Nanobody design against a Flavobacterium Cro/C1-type HTH protein

The nanobody covers a mostly helical surface of this Cro/C1-type helix-turn-helix DNA-binding domain-containing protein from Flavobacterium, where aromatic and aliphatic side chains lie among polar ones beside a short loop. Every structure and outcome here is computed, and nothing has been measured.

Target sequence: MTSCKSKKNNWVYFLCLMQSKIDKIEEEIVQKIFKLALEKFDGNNSLFARKSNCSEASIRRIYNGKQRMTLNMLLKLCDGLEIDLKELIEQI

Starting nanobody: EVQLVESGGGLVQAGESLRLSCAASGSTDGIFGMGWYRQPPGKQREGVAAINLRGDAMYAESVKGRFAISKANAKNTVYLQMNSLRPEDTAVYYCKVDDVDGDYWGQGTQVTVSS

Structure prediction before any mutation:
Amino acid sequence: MTSCKSKKNNWVYFLCLMQSKIDKIEEEIVQKIFKLALEKFDGNNSLFARKSNCSEASIRRIYNGKQRMTLNMLLKLCDGLEIDLKELIEQI
Amino acid sequence: EVQLVESGGGLVQAGESLRLSCAASGSTDGIFGMGWYRQPPGKQREGVAAINLRGDAMYAESVKGRFAISKANAKNTVYLQMNSLRPEDTAVYYCKVDDVDGDYWGQGTQVTVSS
């Protein structure tokens, strides 16, 4: 969750609040991916990374929130899970 | 580095309950998931239950409705409540922590369910 400062500028504070909403949506997508990958690969992050053609380190950092999800990465992870992007996001 | 302390295993009769716990300590800010695996005698280790940062729980089909995973976020502790135990639940149970730097595993705790 993004921490917002309220002291300096109403525009900066407002933009910070909008980013906090966006961060929450991204986190929901990431956690849904985590759940689906656990179900499909039984917690094997190396196998998920291979099926998605991406690095295991990146997947772990995305799960922890230390790395943001790009659209390219999101599509790769969907491919590894064998689901459509529409299916992934339909209840977010 | 993450250290894990497991507890709660033992010998029980079929139909009884046990609660396992696993406390993570050390560098815990990289943790993104926690769960339980088990290794029955003479078999491969298999997933039992897992929980993500949001609190979404997942279960193996063989334990759904009988086992419940939960976590105490403030203490980096995960629990497995095992109800209606059966002899086929007999196994060494391992806590697993998913971290940015790799997987961490507990020492294992024996659960034995007699008929």
């Amino acid at each position: 969750m993004t921490s917002c400062k309220s002291k300096k500028n109403n525009w900066v504070y407002f933009l910070c609040l909008m980013q906090s909403k966006i961060d929450k949506i991204e986190e929901e997508i990431v956690q849904k991916i985590f759940k689906l990958a656990l179900e499909k690969f039984d917690g094997n992050n190396s196998l998920f990374a291979r099926k998605s053609n991406c690095s295991e380190a990146s997947i772990r950092r995305i799960y922890n929130g230390k790395q943001r999800m790009t659209l390219n990465m999101l599509l790769k992870l969907c491919d590894g899970l064998e689901i459509d992007l529409k299916e992934l996001i339909e209840q977010i | 580095e993450v250290q894990l302390v497991e507890s709660g295993g033992g010998l029980v009769q079929a139909g009884e309950s046990l609660r396992l716990s696993c406390a993570a300590s050390g560098s815990t800010d990289g943790i993104f998931g926690m769960g339980w695996y088990r290794q029955p005698p003479g078999k491969q280790r298999e997933g039992v239950a897992a929980i993500n940062l949001r609190g979404d729980a997942m279960y193996a089909e063989s334990v759904k409705g009988r086992f419940a995973i939960s976590k105490a976020n403030a203490k980096n502790t995960v629990y497995l409540q095992m109800n209606s135990l059966r002899p086929e639940d007999t196994a060494v149970y391992y806590c697993k922590v998913d971290d940015v730097d790799g997987d961490y595993w507990g020492q294992g705790t024996q659960v034995t369910v007699s008929s």

Numbering is sequential along each chain, with no antibody scheme. Initially, binder Phe32 in CDR1 rests against target Phe34, Arg60, Tyr63 and Asn64. CDR2 covers target Gln31 through Glu39, while Asp103 in CDR3 forms a salt bridge with target Arg60. All mutations are in the binder, and each mutant is made from and compared with the parent sequence, the best design at that point.

For D29T/N52Y/R54G/V100I, predicted binding moves sharply downward. In the parent, binder Asn52 hydrogen-bonds to the backbone of target Gln31 and Arg54 lies against that residue, while binder Asp29 and Val100 meet target Asn64. The mutant has no reliable placement, so the loss cannot be traced to one mutation.

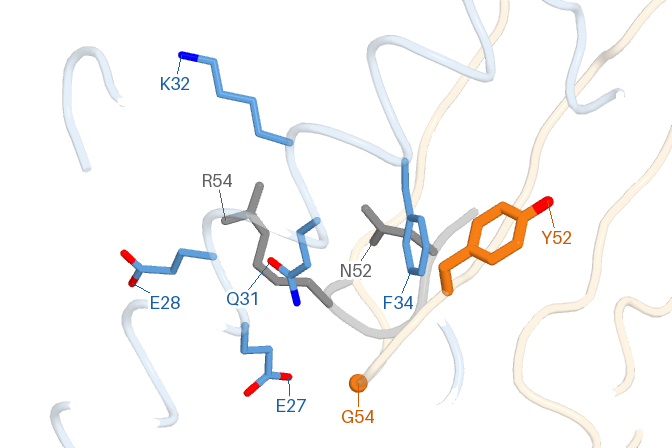
N52Y and R54G near target Glu27, Gln31 and Phe34, with old side chains gray, new ones orange and target residues blue. Each close-up shows one of several predicted models, with close polar atoms joined by dashes; only those that persist from model to model count as bonds in the text.

The N52D/L53S/R54Y/D99W variant shows greatly reduced predicted binding, and its position on the target is uncertain. It rewrites the CDR2 stretch facing target Gln31 and adds a bulky indole where the binder's backbone bonds to target Arg60. Burying a charge at binder position 52 could also be costly.

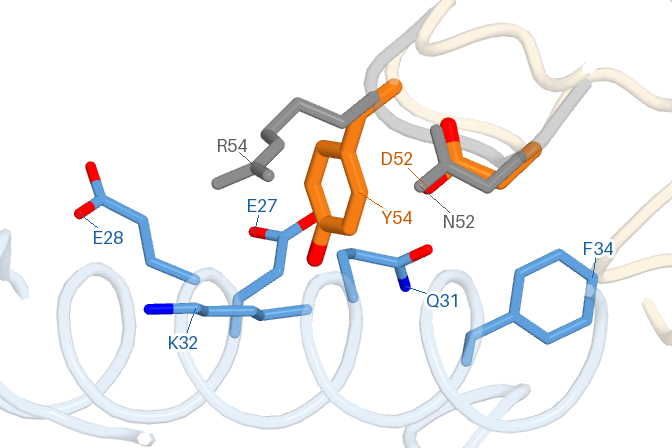
R54Y and N52D, overlaid on the parent's pose, near target Glu27, Gln31 and Phe34.

D29S/G30L/F32Y/R54S is modelled as strongly unfavorable, with no dependable pose. Binder Asp29 and Gly30 normally offer backbone hydrogen bonds to target Asn64. Leucine restricts a backbone more than glycine does, and tyrosine adds a hydroxyl to the enclosed ring of binder Phe32; either might disturb CDR1.

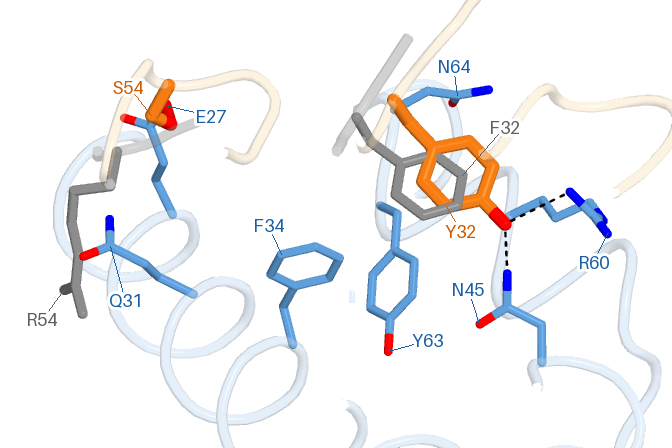
F32Y and R54S near target Gln31, Phe34, Arg60 and Tyr63.

With A50N/I51W/D98F/G102K, the predicted direction is upward. In CDR2, Asn50 packs against target Leu38, which alanine only grazed, while Trp51 remains marginal. In CDR3, Phe98 meets target Gly43, and Lys102 gives up glycine's backbone bond to target Arg60. Binder Leu53 also settles against target Val30, Phe34 and Tyr63. Better nonpolar coverage plausibly explains the gain, and the whole set enters the parent sequence.

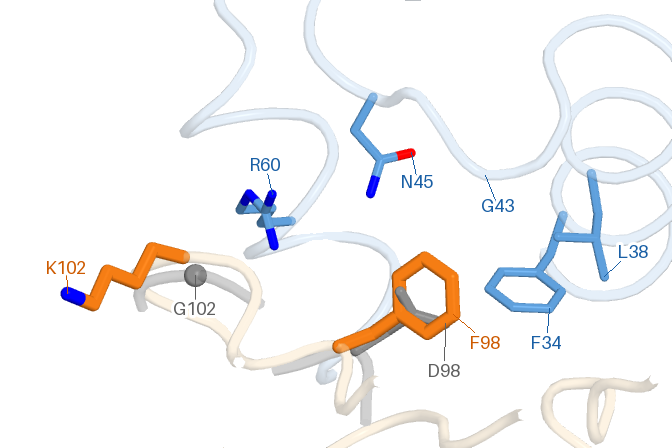
D98F and G102K near target Phe34, Gly43 and Arg60.

The L53M/R54H/M58I/D103N variant is predicted to bind far less well and finds no convincing pose. It alters the newly seated Leu53, its neighbor Arg54, and the Met58 that spans target Lys35, Leu38 and Glu39. Asparagine at binder position 103 keeps aspartate's shape but lacks the charge to pair with target Arg60.

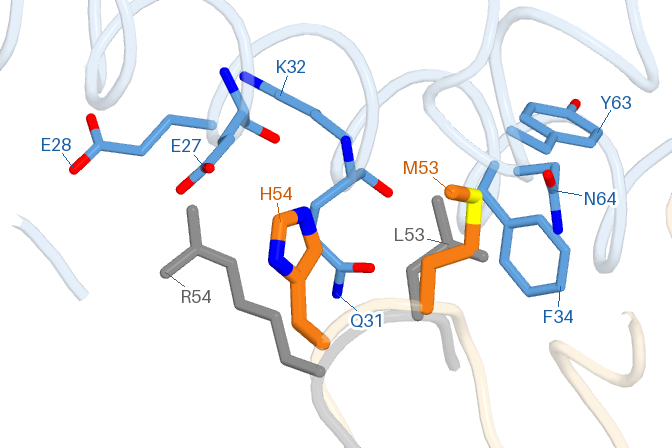
L53M and R54H, overlaid on the parent's pose, near target Gln31, Phe34 and Tyr63.

L53I/K102Y comes out unfavorable in the prediction. Binder Leu53 lay against target Val30, Gln31, Phe34 and Tyr63, whereas isoleucine, branched nearer the backbone, holds no steady contact. Tyr102 is as peripheral as the lysine. Binder Arg54 gains a salt bridge to target Glu27, but this apparently does not repay the lost packing.

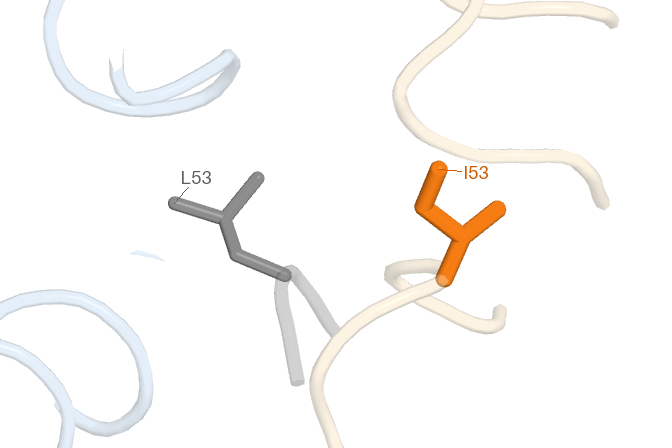
L53I, with the old binder overlaid on the new pose and no target residue near enough to draw.

For I31L/F32Y/F98M/D101Q, expected binding drops steeply, leaving the complex ill defined. Binder Ile31 and Asp101 only brush the target, so suspicion falls more on the added hydroxyl at position 32 and the loss of the ring that met target Gly43. Neither is isolated.

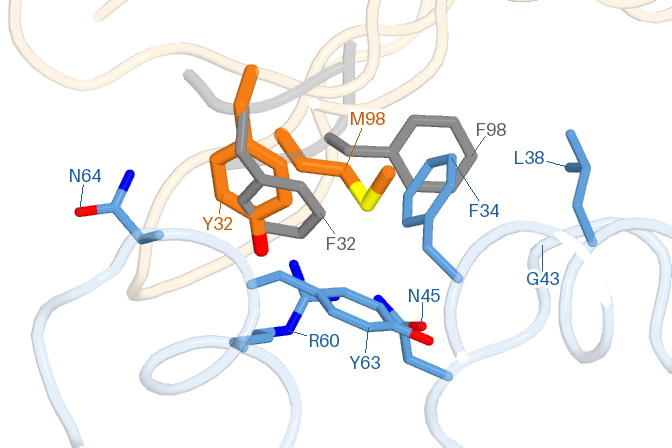
F32Y and F98M near target Phe34, Gly43, Arg60 and Tyr63.

The W51M/N52Y variant shows improved predicted binding. Met51 stays at the margin, as tryptophan did. Tyr52 extends asparagine's coverage of target Gln31 and Phe34 to Val30 and Tyr63, and hydrogen-bonds to the latter's backbone. Binder Leu53 yields some of that surface, while binder Met58 and Phe98 reach target Phe34 and Arg54 pairs with target Glu27. Both mutations are kept. N52Y also appeared in the first mutant, so its value may depend on the accompanying changes.

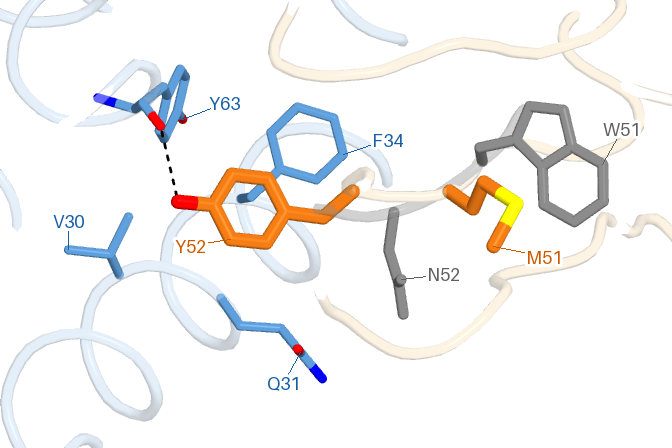
N52Y and W51M near target Val30, Gln31, Phe34 and Tyr63.

Y52T/K102G has essentially no effect on predicted binding, and the parent sequence stands. Thr52 retains only target Phe34, and Gly102 remains barely in reach of target Arg60. Binder Arg54 switches from target Glu27 to Glu28, binder Asp29 bonds to target Asn64, and framework Tyr37 leans on target Asp42. These adjustments may compensate, and the tyrosine at position 52 is evidently replaceable.

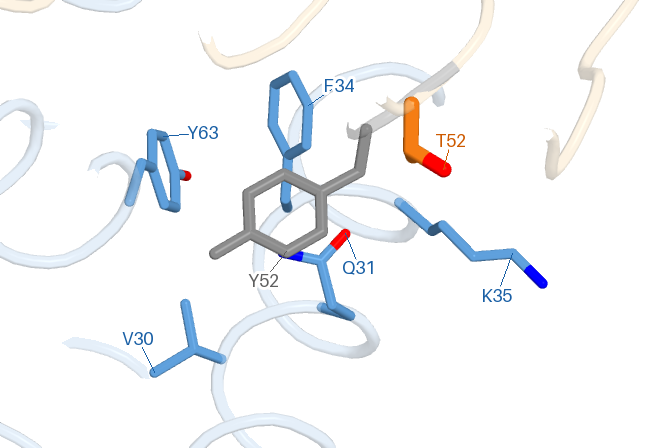
Y52T near target Val30, Gln31, Phe34 and Tyr63.

With Y52F/G55L/F98I/V100T, the computed trend is far downward, and no trustworthy pose emerges. Binder position 52 loses its hydroxyl, but threonine was tolerated there, so the cause may lie elsewhere. Gly55 loses flexibility, Phe98 loses its ring against target Phe34 and Leu38, and position 100 turns polar beside target Arg61 and Asn64.

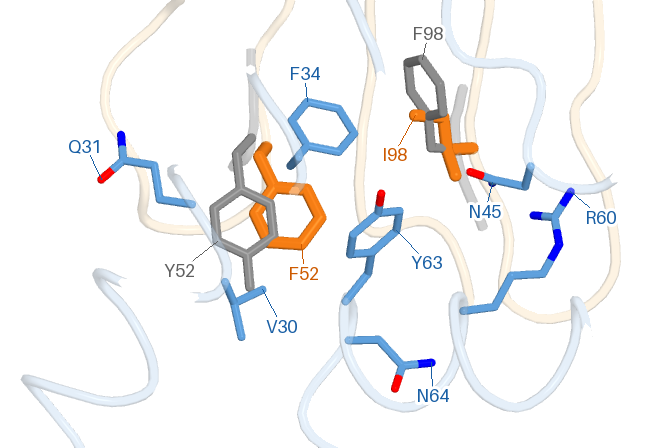
Y52F and F98I near target Gln31, Phe34, Arg60 and Tyr63.

The G30R/Y52H/G55P/D101H variant shows much weaker modelled binding and cannot be placed reliably. Histidine replaces the well-packed Tyr52, and binder Asp101 is peripheral. Binder Gly30, which bonds to target Asn64, and Gly55, near target Gln31, both become more constrained residues, which could reshape their loops.

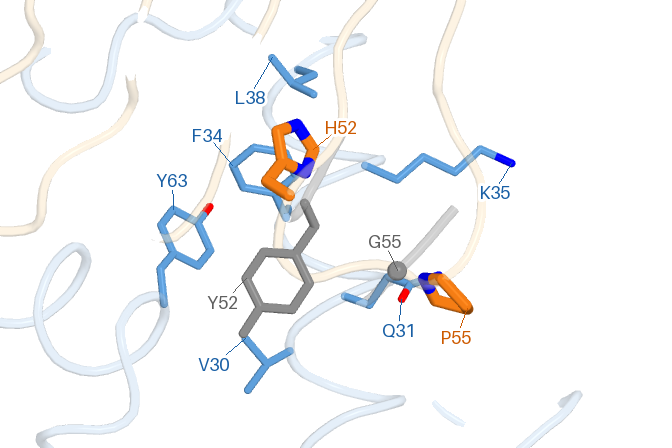
Y52H and G55P, overlaid on the parent's pose, near target Gln31, Phe34 and Tyr63.

F98H/V100L is computed to be unfavorable. His98 keeps target Phe34 but lets go of Leu38, while Leu100 adds target Lys66 to valine's contacts with Arg61 and Asn64. The smaller, more polar ring is the likelier liability, since it faces a hydrophobic patch.

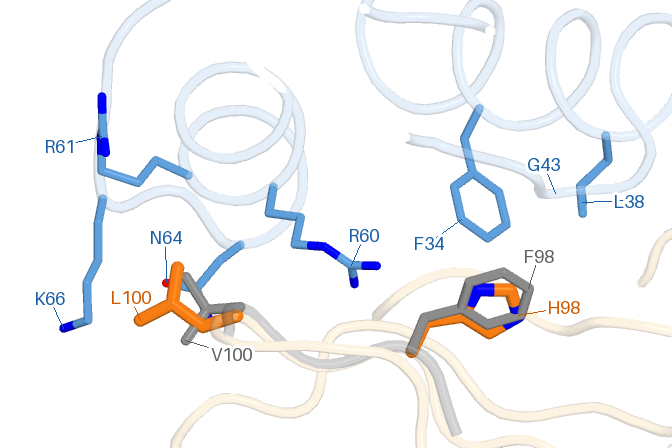
V100L and F98H near target Phe34, Leu38, Arg61 and Lys66.

For F32D/Y52N, predicted binding heads sharply downward, with no settled pose. Asn52 restores the starting residue at the expense of tyrosine's reach. The harsher change is probably Asp32, which puts a short carboxylate where a ring lay among target Phe34, Arg60, Tyr63 and Asn64.

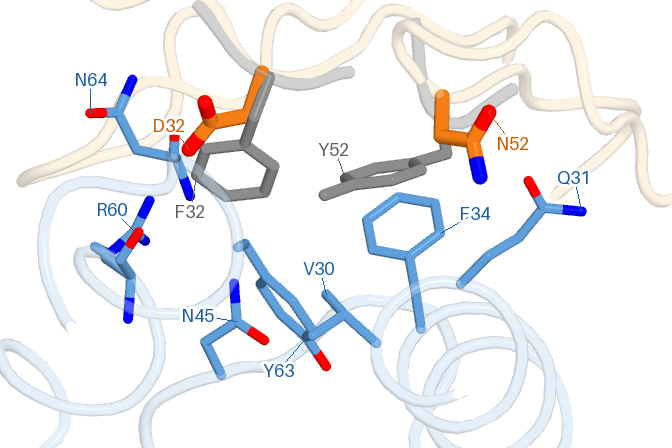
Y52N and F32D, overlaid on the parent's pose, near target Phe34, Arg60 and Tyr63.

The Y52E/D103I variant has greatly reduced predicted binding and an unresolved placement. Glutamate brings charge to the site beside target Val30 and Phe34, while isoleucine removes the salt bridge to target Arg60. Either mismatch could be enough.

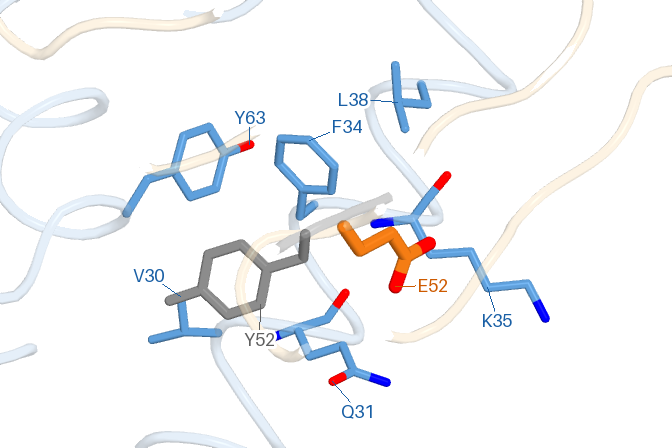
Y52E, overlaid on the parent's pose, near target Val30, Phe34 and Tyr63.

M58F/V100I is modelled as strongly favorable. Phe58 keeps methionine's contacts with target Phe34, Lys35 and Leu38 and adds Gln31; a broad, rigid ring seems to suit this helix face. Ile100 extends to target Lys66. Binder Asp56 now hydrogen-bonds to target Gln31 and Tyr37 packs against target Asp42, though binder Tyr52 no longer packs against target Tyr63. Leu100 reached the same lysine in a weaker mutant, so that contact alone guarantees nothing. Both mutations join the parent sequence.

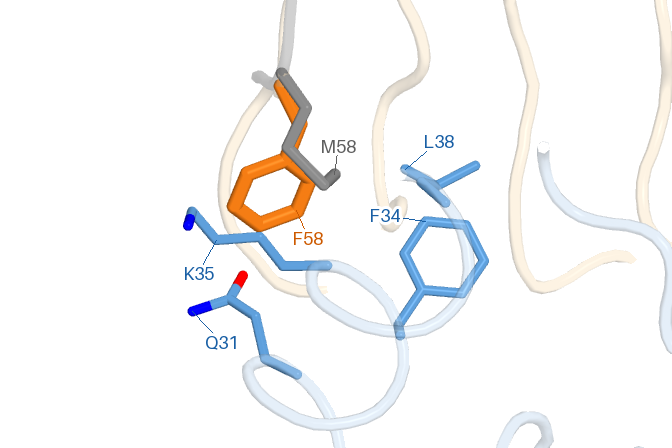
M58F near target Gln31, Phe34, Lys35 and Leu38.

With N50R/D103S, expected binding falls a long way, and the pose becomes doubtful. A long cationic side chain replaces the compact Asn50 against target Leu38, where it may not fit. Serine also leaves target Arg60 without its charged partner.

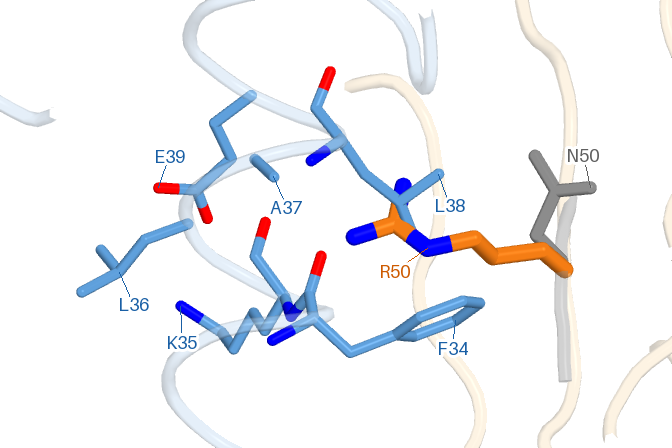
N50R, overlaid on the parent's pose, near target Phe34, Lys35, Leu38 and Glu39.

The G55R/D99A/I100D/D103E variant shows far poorer predicted binding, without a credible pose. Asp100 gives up nonpolar packing along target Arg61, Asn64 and Lys66. Glu103 keeps its charge but lengthens its reach toward target Arg60, where the backbone of binder position 99 also bonds. Losing Gly55 further clouds the cause.

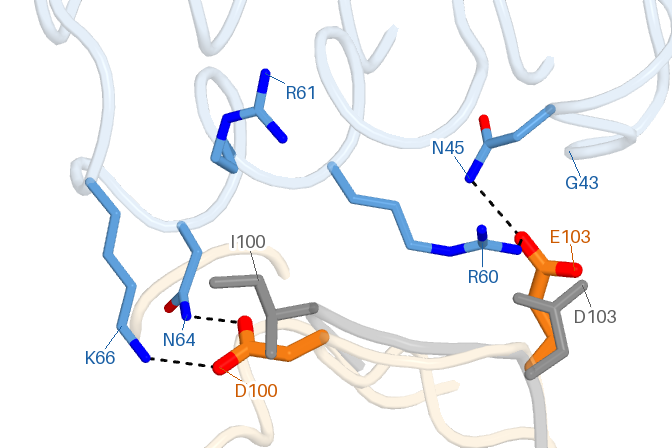
I100D and D103E near target Arg60, Arg61, Asn64 and Lys66.

The best design overall is the M58F/V100I mutant, which differs from the start by A50N/I51M/N52Y/M58F/D98F/V100I/G102K. It has a confidently modelled interface and is predicted to bind far better than the starting nanobody.

Final nanobody: EVQLVESGGGLVQAGESLRLSCAASGSTDGIFGMGWYRQPPGKQREGVANMYLRGDAFYAESVKGRFAISKANAKNTVYLQMNSLRPEDTAVYYCKVFDIDKDYWGQGTQVTVSS

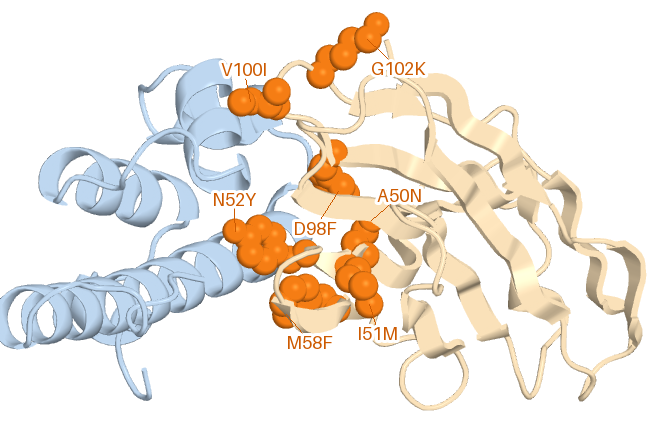
The final complex, with the target pale blue, the binder pale orange and side chains that differ from the start as orange spheres.

The predictions favor aromatic coverage of target Phe34, supplied by binder Phe32, Tyr52, Phe58 and Phe98. Phe58 also spans the helix from target Gln31 to Leu38, with compact Asn50 alongside. Position 52 has some latitude, since a threonine mutant holds level. At binder position 100, the preference is for an aliphatic side chain along target Arg61, Asn64 and Lys66.

Polar contacts surround this core. Binder Asp103 pairs with target Arg60, binder Arg54 and Tyr52 engage target Glu27, and binder Asp56 bonds to target Gln31. The backbones of binder Gly30 and Asp99 bond to target Asn64 and Arg60, respectively, while binder Tyr37, Gly47 and Lys96 hold the target loop at Asp42 and Gly43.

The predictions discourage replacing binder Phe32, even with tyrosine, or Asp103, even with glutamate. They also weigh against acids at binder positions 52 and 100, arginine at 50, nonaromatic or polar replacements for Phe98, and loss of Gly30 or Gly55. Each of these changes came with other mutations, so the individual cautions remain inferences.